Changing an antibody against the ETV6 PNT domain

The target is the PNT domain of the bovine transcription factor ETV6: ALRMEEDSIRLPAHLRLQPMFWSRDDVAQWLKWAENEFSLRPIDSNTFEMNGKALLLLTKEDFRYRSPHSGDVLYELLQHILKQR

The starting antibody Fv, with its heavy chain (HC) and light chain (LC) each numbered sequentially: VH: EVQLLESGGGLVQPGGSLRLSCAASGFTFSSYGMSWVRQAPGKGLEWVSSISNDSSTIYYADSVKGRFTISRDNSKNTLYLQMNSLRAEDTAVYYCARGTDWQPSDAKGMEVWGQGTTVTVSS VL: QAVLTQPASLSASPGASASLTCTLRSGIGSRFKPIYWYQQKPGSPPQYLLRYITDSEKQQGSGVPSRFSGSKDASANAGILLISGLQSEDEADYYCMILHRNGRVFGGGTKLTVL

This is the structural model for those sequences.
């Protein structure tokens, strides 16, 4: 919280529920949001065709395999979101 | 060859107006977000404004809000900056810049730059 | 407090390396921030060099030599532009830029002198 006051990571309203409750569509919207918010290289919407529960089971290596350019950023972002609970 | 050419700069009195143009060629203009960036004499770069490829998203620096208006005409491959209520501190070289190829619709980065046009605001 | 801070000047010898820093204001974390770097020679418009988020999420500008590279120093909350094998033509002003509150913010620039 302190480290994020001025330029904090703010998810869209519909994604502010815990990631374990994210639907498949929520995960896809999270990817699109992250791509835009952090100016990532394009992320194919099919890269993570899964719900939040499944997403949370993936390791950092799984993220890298699925998204070689953005996987590390996406994984760290997901961990950051989880820690804010 | 991707090219951006600014025009419309000149000498103007405080309180006056100018309209800058940026002619684009060598790429599909309607696919790219665009920005204006200025540089006062002997000073650093200052972002002024950005506009998305379809004009649906427009942002301004606080220093120009309410005085400057960014716009574009995709049929003419031209970006514009209408500058009203000009002040001495608006004196600068004004550059137009094009967004990046990998996220083209929003000008978050500034990958291609024009040569600039000089605006001088002086009594 | 400025959003981005760059040292005003830096000198380095031909053939050496220069490490140009871009420090983000306290409260703005560098971790997920793309940091863009631009070079400007006297009398010329700026030129895009590169963008860096992580070693896997980065992009070199067209025609920019590989001796220009980006990194971050998390402990200093800073982006870094490294220029190795310095050449006389690398003498220029260097600006970092980030996206901030829907705007774009440039650092004050560093004048690199190659002596």
């Amino acid at each position: 919280a302190l480290r994020m006051e001025e330029d904090s990571i703010r998810l869209p309203a519909h994604l502010r529920l815990q990631p374990m409750f994210w639907s498949r569509d929520d995960v896809a919207q999270w990817l699109k949001w992250a791509e835009n918010e952090f100016s990532l290289r394009p992320i194919d919407s099919n890269t993570f065709e899964m719900n939040g529960k499944a997403l949370l089971l993936l390791t950092k290596e799984d993220f890298r395999y699925r998204s070689p350019h953005s996987g590390d950023v996406l994984y760290e972002l997901l961990q950051h979101i989880l820690k804010q609970r | 060859e991707v090219q951006l050419l600014e025009s419309g700069g000149g000498l103007v009195q405080p309180g006056g107006s100018l309209r800058l143009s940026c002619a684009a060629s060598g790429f599909t203009f309607s696919s790219y977000g665009m920005s204006w960036v200025r540089q006062a004499p002997g000073k650093g770069l200052e972002w002024v404004s950005s506009i998305s490829n379809d004009s649906s998203t427009i942002y301004y620096a606080d220093s120009v809000k309410g005085r400057f208006t960014i716009s574009r005409d995709n049929s003419k491959n031209t970006l514009y900056l209408q500058m009203n209520s000009l002040r001495a501190e608006d004196t600068a070289v004004y550059y137009c810049a094009r967004g990046t190829d990998w996220q083209p619709s929003d000008a978050k980065g500034m990958e291609v730059w024009g040569q600039g046009t000089t605006v001088t605001v002086s009594s | 407090q400025a959003v981005l801070t760059q040292p005003a000047s830096l000198s380095a010898s031909p053939g050496a390396s220069a490490s140009l820093t871009c420090t983000l204001r306290s409260g703005i974390g560098s971790r997920f921030k793309p940091i863009y770097w631009y070079q400007q020679k006297p009398g010329s418009p700026p030129q895009y060099l590169l963008r860096y988020i992580t070693d896997s999420e980065k992009q070199q500008g067209s025609g920019v030599p590989s001796r220009f590279s980006g990194s971050k120093d998390a402990s200093a909350n800073a982006g870094i532009l490294l220029i190795s094998g310095l050449q006389s033509e690398d003498e220029a002003d260097y600006y970092c830029m980030i996206l901030h509150r829907n705007g774009r913010v440039f650092g004050g620039g560093t004048k690199l002198t190659v002596l």

All structures here, and all verdicts on binding, are computed rather than measured.

Which way does binding move with HC S55G/Q103N/K108A/G109T?

Prediction: Downward. HC Gln103 hydrogen bonds to the backbone of target Glu35 and Leu40, whereas the shorter Asn bonds to target Ser39. HC Ala108 loses the lysine's hydrogen bonds to target Asn36. The other two positions make no steady contact, so these lost bonds are the likelier cause.

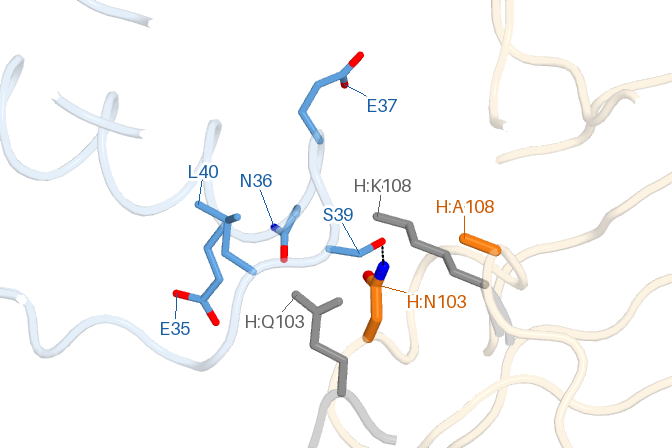
HC Q103N/K108A near target Glu35, Asn36, Ser39 and Leu40, with old side chains gray, new ones orange and target residues blue. Dashes in these pictures mark polar contacts in a single prediction; the description keeps to bonds found in a majority of the models.

Would swapping the starting design for HC Q103G with LC I28F/P34S/R101S improve binding?

Prediction: No, it is a large setback. The changes remove the hydrogen-bonding side chain of HC Gln103 and replace LC Ile28, which rests against target Glu6 and Asp7, and LC Pro34, against target Phe38. The mutant cannot be placed reliably on the target, so its contacts are unknown.

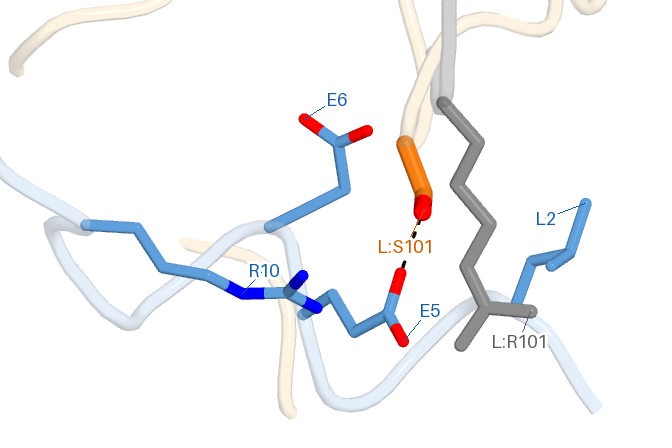
LC R101S with target Glu5, Glu6 and Arg10.

Would HC W102L with LC E57D/R101S be expected to raise or lower binding?

Prediction: Lower it. HC Trp102 covers target Ser39, Leu40 and Arg41, while Leu reaches only Arg41. LC Asp57 keeps the salt bridge to target Arg41 but loses the glutamate's hydrogen bonds to that residue's backbone and to target Ser70, probably because it is one carbon shorter. LC Arg101 has little contact to lose.

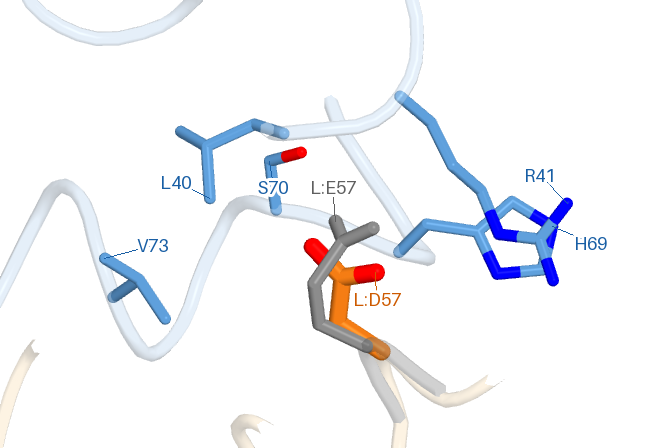
LC E57D with target Leu40, Arg41, His69 and Ser70.

Does LC F32M/I53M/K58Y raise, lower or preserve binding?

Prediction: It lowers it. LC Phe32 sits among target Ile9, Phe38, Glu76, Leu77 and His80, a largely nonpolar patch suited to a flat ring. Met touches only target Glu6 and Phe38, a plausible source of the loss. LC Met53 meets target Val73, and LC Tyr58 keeps the backbone hydrogen bond to target Arg41.

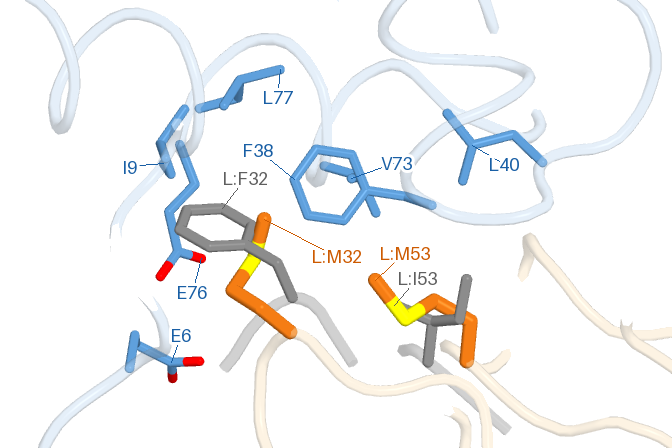
LC F32M/I53M with target Ile9, Phe38, Val73 and Leu77.

What is the binding outcome of HC K108Q with LC S26R/G27H/F32Y?

Prediction: Severely impaired binding. The mutant alters both HC Lys108, which bonds to target Asn36, and the well-seated LC Phe32, and adds bulk near target Glu6. No trustworthy bound structure emerges to show which matters.

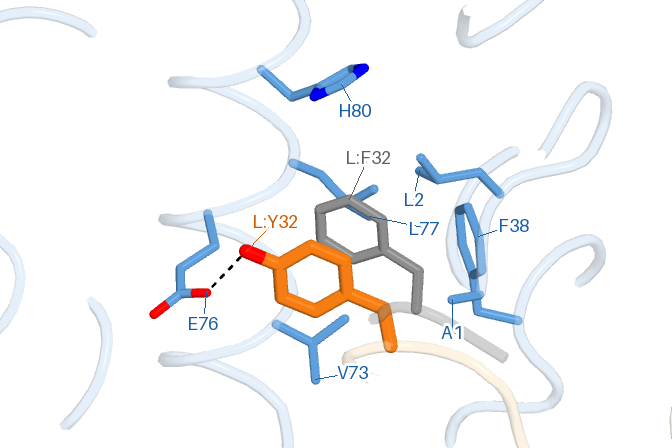
LC F32Y with target Phe38, Glu76, Leu77 and H­is80.

Would LC K58W/R101H hurt how the antibody sticks?

Prediction: No, there is likely no real effect, and the starting design stays. LC position 58 bonds to target Arg41 through its backbone, which Trp can do as well as Lys. LC His101 gains a hydrogen bond to the backbone of target Glu6, which the arginine only grazes, without net benefit.

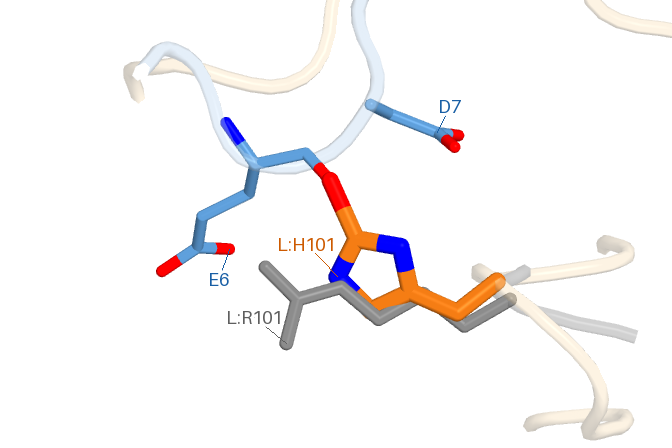
LC R101H beside target Glu6 and Asp7.

Which way does binding move with HC Q103N and LC P34M/T54S?

Prediction: Sharply upward, making this the best design so far. HC Asn103 keeps the bond to the backbone of target Leu40 and drops the one to Glu35. LC Met34 lies against target Ser39, where proline meets Phe38, and LC position 54 still just brushes target Val73.

Target Leu40 also gains a backbone hydrogen bond from HC Trp102 and packing from LC Ile53. A closer fit around this loop may explain the gain, but no single change can be credited.

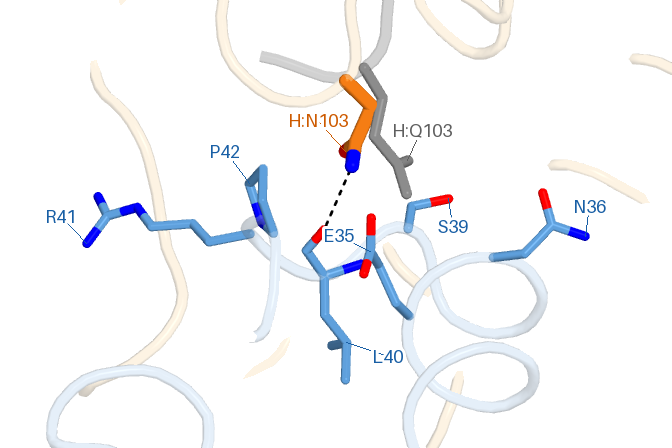
HC Q103N with target Glu35, Ser39, Leu40 and Arg41.

Would adding HC W102L and LC R101S to this new design improve binding?

Prediction: No, it is a lateral move and is not kept. HC Leu102 still touches target Arg41 but lacks the tryptophan's hydrogen bonds to the target backbone. LC Ser101 trades a salt bridge with target Glu6 for a hydrogen bond to Glu5. New contacts with target Met4 may offset the losses.

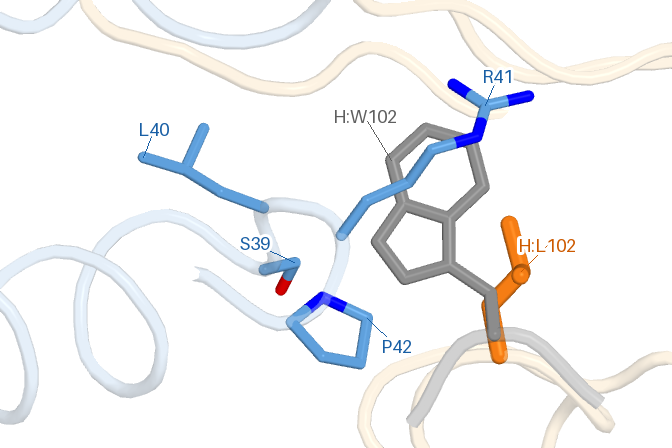
HC W102L with target Ser39, Leu40, Arg41 and Pro42.

Should HC D106Y with LC H100Y raise or lower binding?

Prediction: Neither, so the design stays as it is. HC position 106 hardly reaches target Asn36 with either side chain. LC Tyr100 gains a hydrogen bond and packing with target Glu6, while LC Ile28 and Lys33 let go of target Asp7, perhaps an even trade.

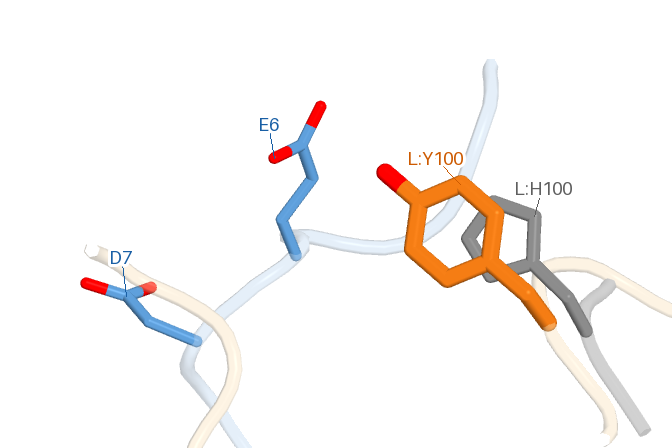
LC H100Y beside target Glu6 and Asp7.

Does HC S55G/N103R with LC R101S raise, lower or preserve binding?

Prediction: It lowers it. HC Arg103 adds a salt bridge to target Glu35 and a hydrogen bond to Asn36. However, HC Trp102 loses its bond to target Leu40, and LC positions 25 and 101 lose salt bridges to target Glu6. A long side chain may collect contacts at a cost to the fit elsewhere.

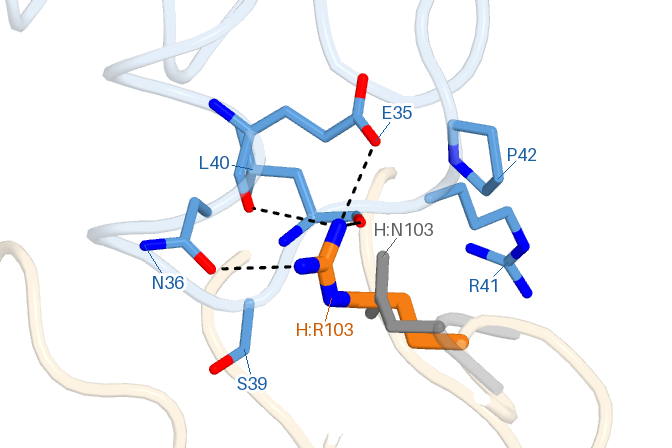
HC N103R with target Glu35, Asn36, Ser39 and Leu40.

How does binding fare with HC D106Q and LC G27R/K33N/E57V?

Prediction: It is greatly impaired. LC Glu57 lies along target Leu40, Arg41, His69 and Ser70, hydrogen bonding to Arg41 and Ser70. The nonpolar Val meets only target Val73. LC Arg27 loses glycine's backbone bonds with target Glu6 and Asp7, and LC Asn33 loses the salt bridge to Asp7. Any of these could contribute.

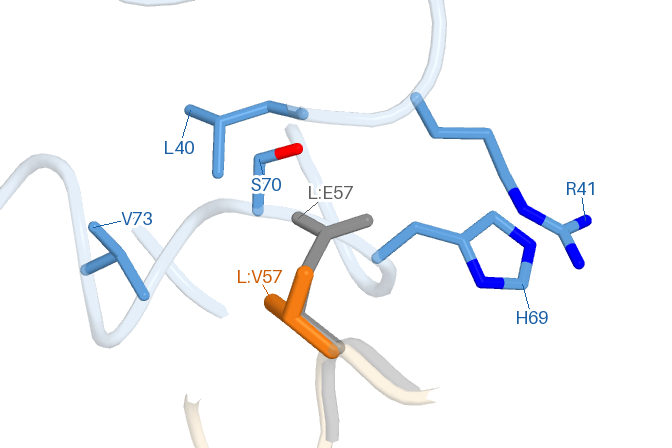
LC E57V with target Arg41, His69, Ser70 and Val73.

Would HC K108A with LC E57Q hurt binding?

Prediction: Yes, badly. HC Ala108 again gives up the hydrogen bonds to target Asn36. LC Gln57 keeps the glutamate's hydrogen bonds but removes a negative charge near target Arg41. Either loss could matter, and this pairing cannot separate them.

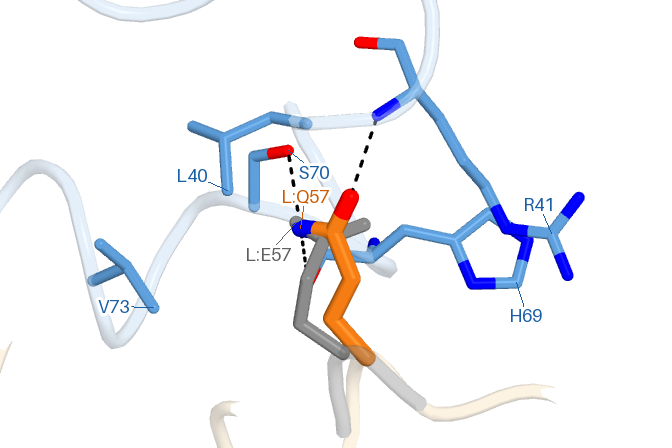
LC E57Q with target Leu40, Arg41, His69 and Ser70.

In which direction does HC D106S/A107G/G109S with LC S30V take binding?

Prediction: Slightly upward, and the changes are carried forward. HC Asp106 only skims target Asn36, and none of the new residues makes steady contact. HC Trp102 gains packing with target Pro42, and LC Ile28 with target Glu6, so the effect may be indirect, through loop shape.

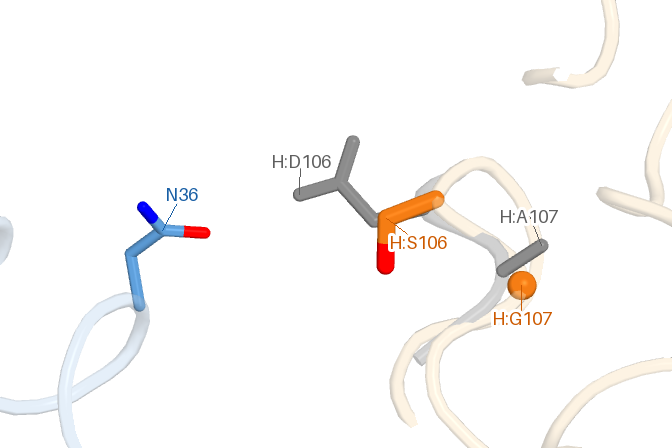
HC D106S/A107G near target Asn36.

Would LC G27Y/I28F/S54Y improve on the best design so far?

Prediction: No, it is a setback. LC Tyr27 leans on target Met4 and Glu6 but loses glycine's backbone bond with Asp7. LC Phe28 gives up isoleucine's packing against target Glu6 and Asp7. Although LC Tyr54 reaches target Val73 and Glu76, HC Trp102 loses target Leu40 and Pro42, suggesting that the added rings shift the fit.

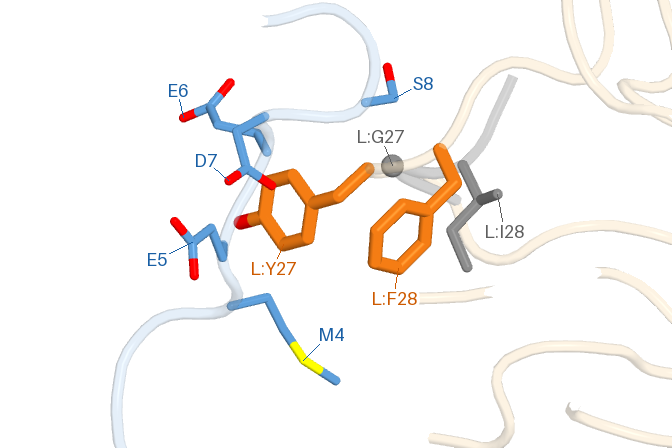
LC G27Y/I28F with target Met4, Glu5, Glu6 and Asp7.

Is HC T100D with LC R101S expected to raise or lower binding?

Prediction: Raise it slightly, and both changes are kept. HC position 100 has no steady contact before or after, and LC Ser101 drops the arginine's faint touch on target Glu6. Other LC contacts with target Glu6 and Asp7 disappear too, so the contacts do not explain the gain.

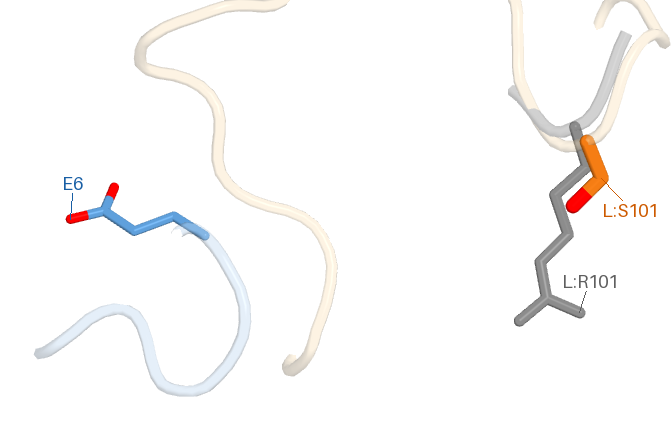
LC R101S near target Glu6.

Does HC S55G/N103Q/G107A with LC M34P raise, lower or preserve binding?

Prediction: It lowers it greatly. The restored HC Gln103 bonds to the backbone of target Glu35, which Asn by now only grazes, and LC Pro34 regains target Phe38. Yet HC Trp102 and LC Ile53 both come off target Leu40, and LC Arg31 loses its salt bridge to target Glu76. These wider losses seem to outweigh the local gains.

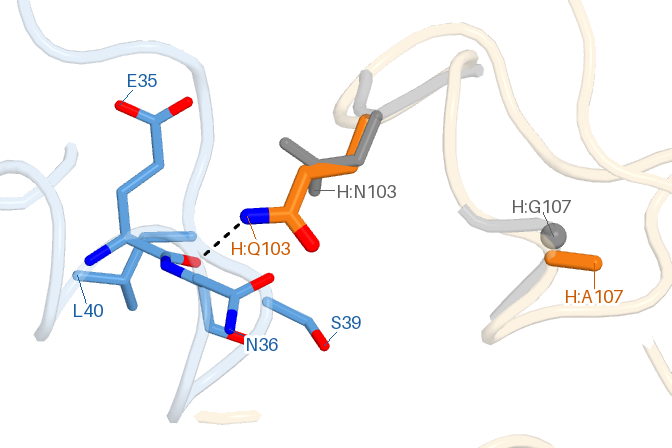
HC N103Q/G107A with target Glu35, Asn36, Ser39 and Leu40.

What is the binding outcome of HC W102Y/N103H?

Prediction: Impaired binding. HC Tyr102 rests on target Arg41 and Pro42, where Trp covers Leu40 and Arg41. HC His103 engages more than Asn does, hydrogen bonding to target Glu35 and the Leu40 backbone. LC Glu57 loses packing with target Ser70, but the contacts give no clear reason for the decline.

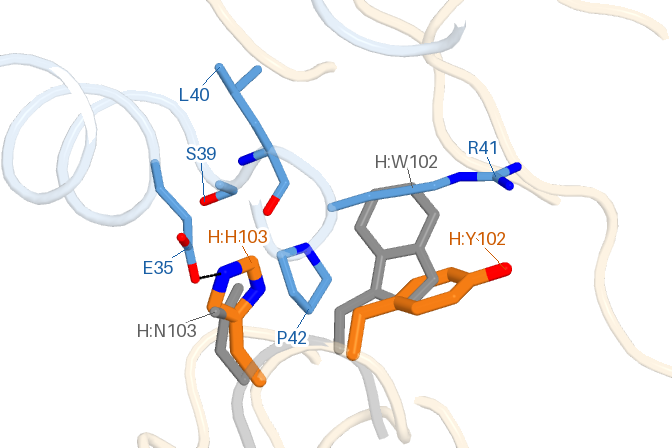
HC W102Y/N103H with target Glu35, Leu40, Arg41 and Pro42.

Would HC W102D/K108Y with LC F32W hurt how the antibody sticks?

Prediction: Yes, by a lot. HC Asp102 forms a salt bridge with target Arg41 but leaves Leu40. HC Tyr108 bonds to the backbone of target Asn36 but no longer to its side chain. LC Trp32 touches the same residues as Phe, while LC Ile53 loses target Leu40 and Val73. Lost nonpolar packing may be part of the cost.

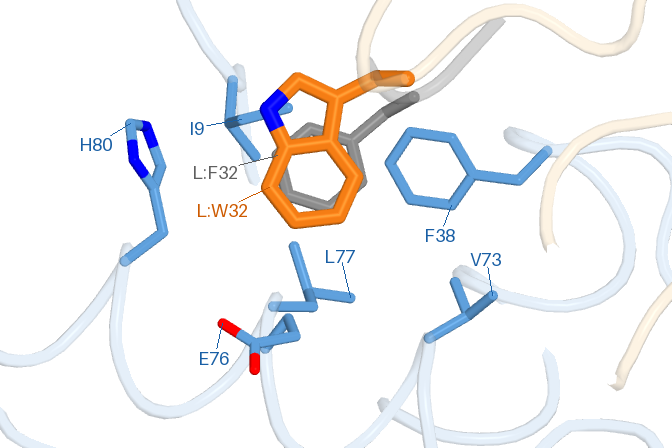
LC F32W with target Ile9, Phe38, Glu76, Leu77 and His80.

Which way does binding move with HC S55G/G107A/E111V and LC M34S?

Prediction: Steeply downward. The HC positions make no steady contact before or after. The small LC Ser34 scarcely reaches target Ser39, where Met fits snugly, and HC Trp102 and LC Ile53 again lose target Leu40. Met may support that arrangement, although both mutants that remove it also carry HC S55G/G107A.

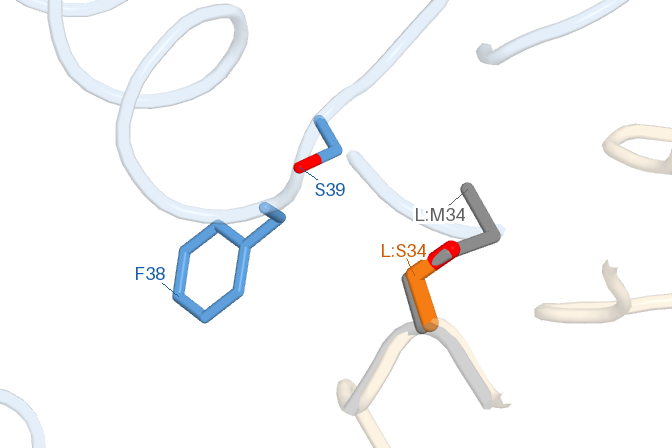
LC M34S beside target Phe38 and Ser39.

The best design overall, predicted to bind far better than the start, carries HC T100D/Q103N/D106S/A107G/G109S and LC S30V/P34M/T54S/R101S: VH: EVQLLESGGGLVQPGGSLRLSCAASGFTFSSYGMSWVRQAPGKGLEWVSSISNDSSTIYYADSVKGRFTISRDNSKNTLYLQMNSLRAEDTAVYYCARGDDWNPSSGKSMEVWGQGTTVTVSS VL: QAVLTQPASLSASPGASASLTCTLRSGIGVRFKMIYWYQQKPGSPPQYLLRYISDSEKQQGSGVPSRFSGSKDASANAGILLISGLQSEDEADYYCMILHSNGRVFGGGTKLTVL

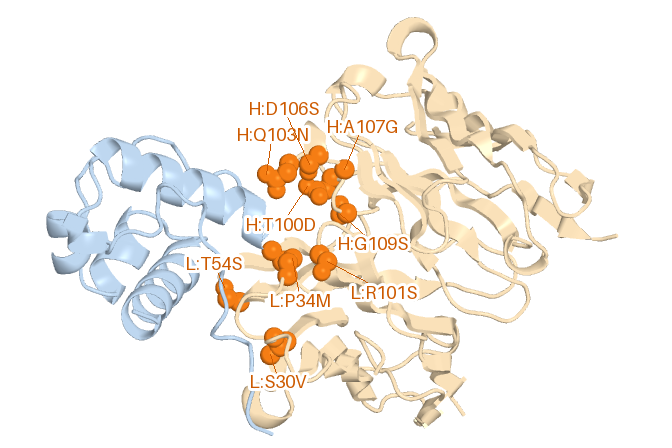
The final complex, with the target pale blue, the antibody pale orange and side chains that differ from the start as orange spheres.

The predictions favor a binder that closes around the target loop from Ser39 to Arg41. In the confidently modelled final interface, large nonpolar side chains do this: LC Met34 on target Ser39, and HC Trp102 and LC Ile53 on target Leu40. LC Glu57 has the reach and charge to link target Arg41 with His69 and Ser70, flanked by backbone hydrogen bonds from LC Ser56 and Lys58. The predictions also favor LC Phe32 in the patch around target Phe38 and Leu77, a positive LC Arg31 opposite target Glu76, HC Lys108 donating hydrogen bonds to target Asn36, and a compact Asn at HC position 103.

They argue against shortening or neutralizing LC Glu57, replacing LC Phe32, LC Met34 or HC Lys108, and enlarging HC Asn103 or LC Gly27, though all of these changes come bundled with others. Extra contacts with the target's acidic N-terminal stretch bring no reliable predicted gain, and appear to be a poor trade for the fit around target Leu40.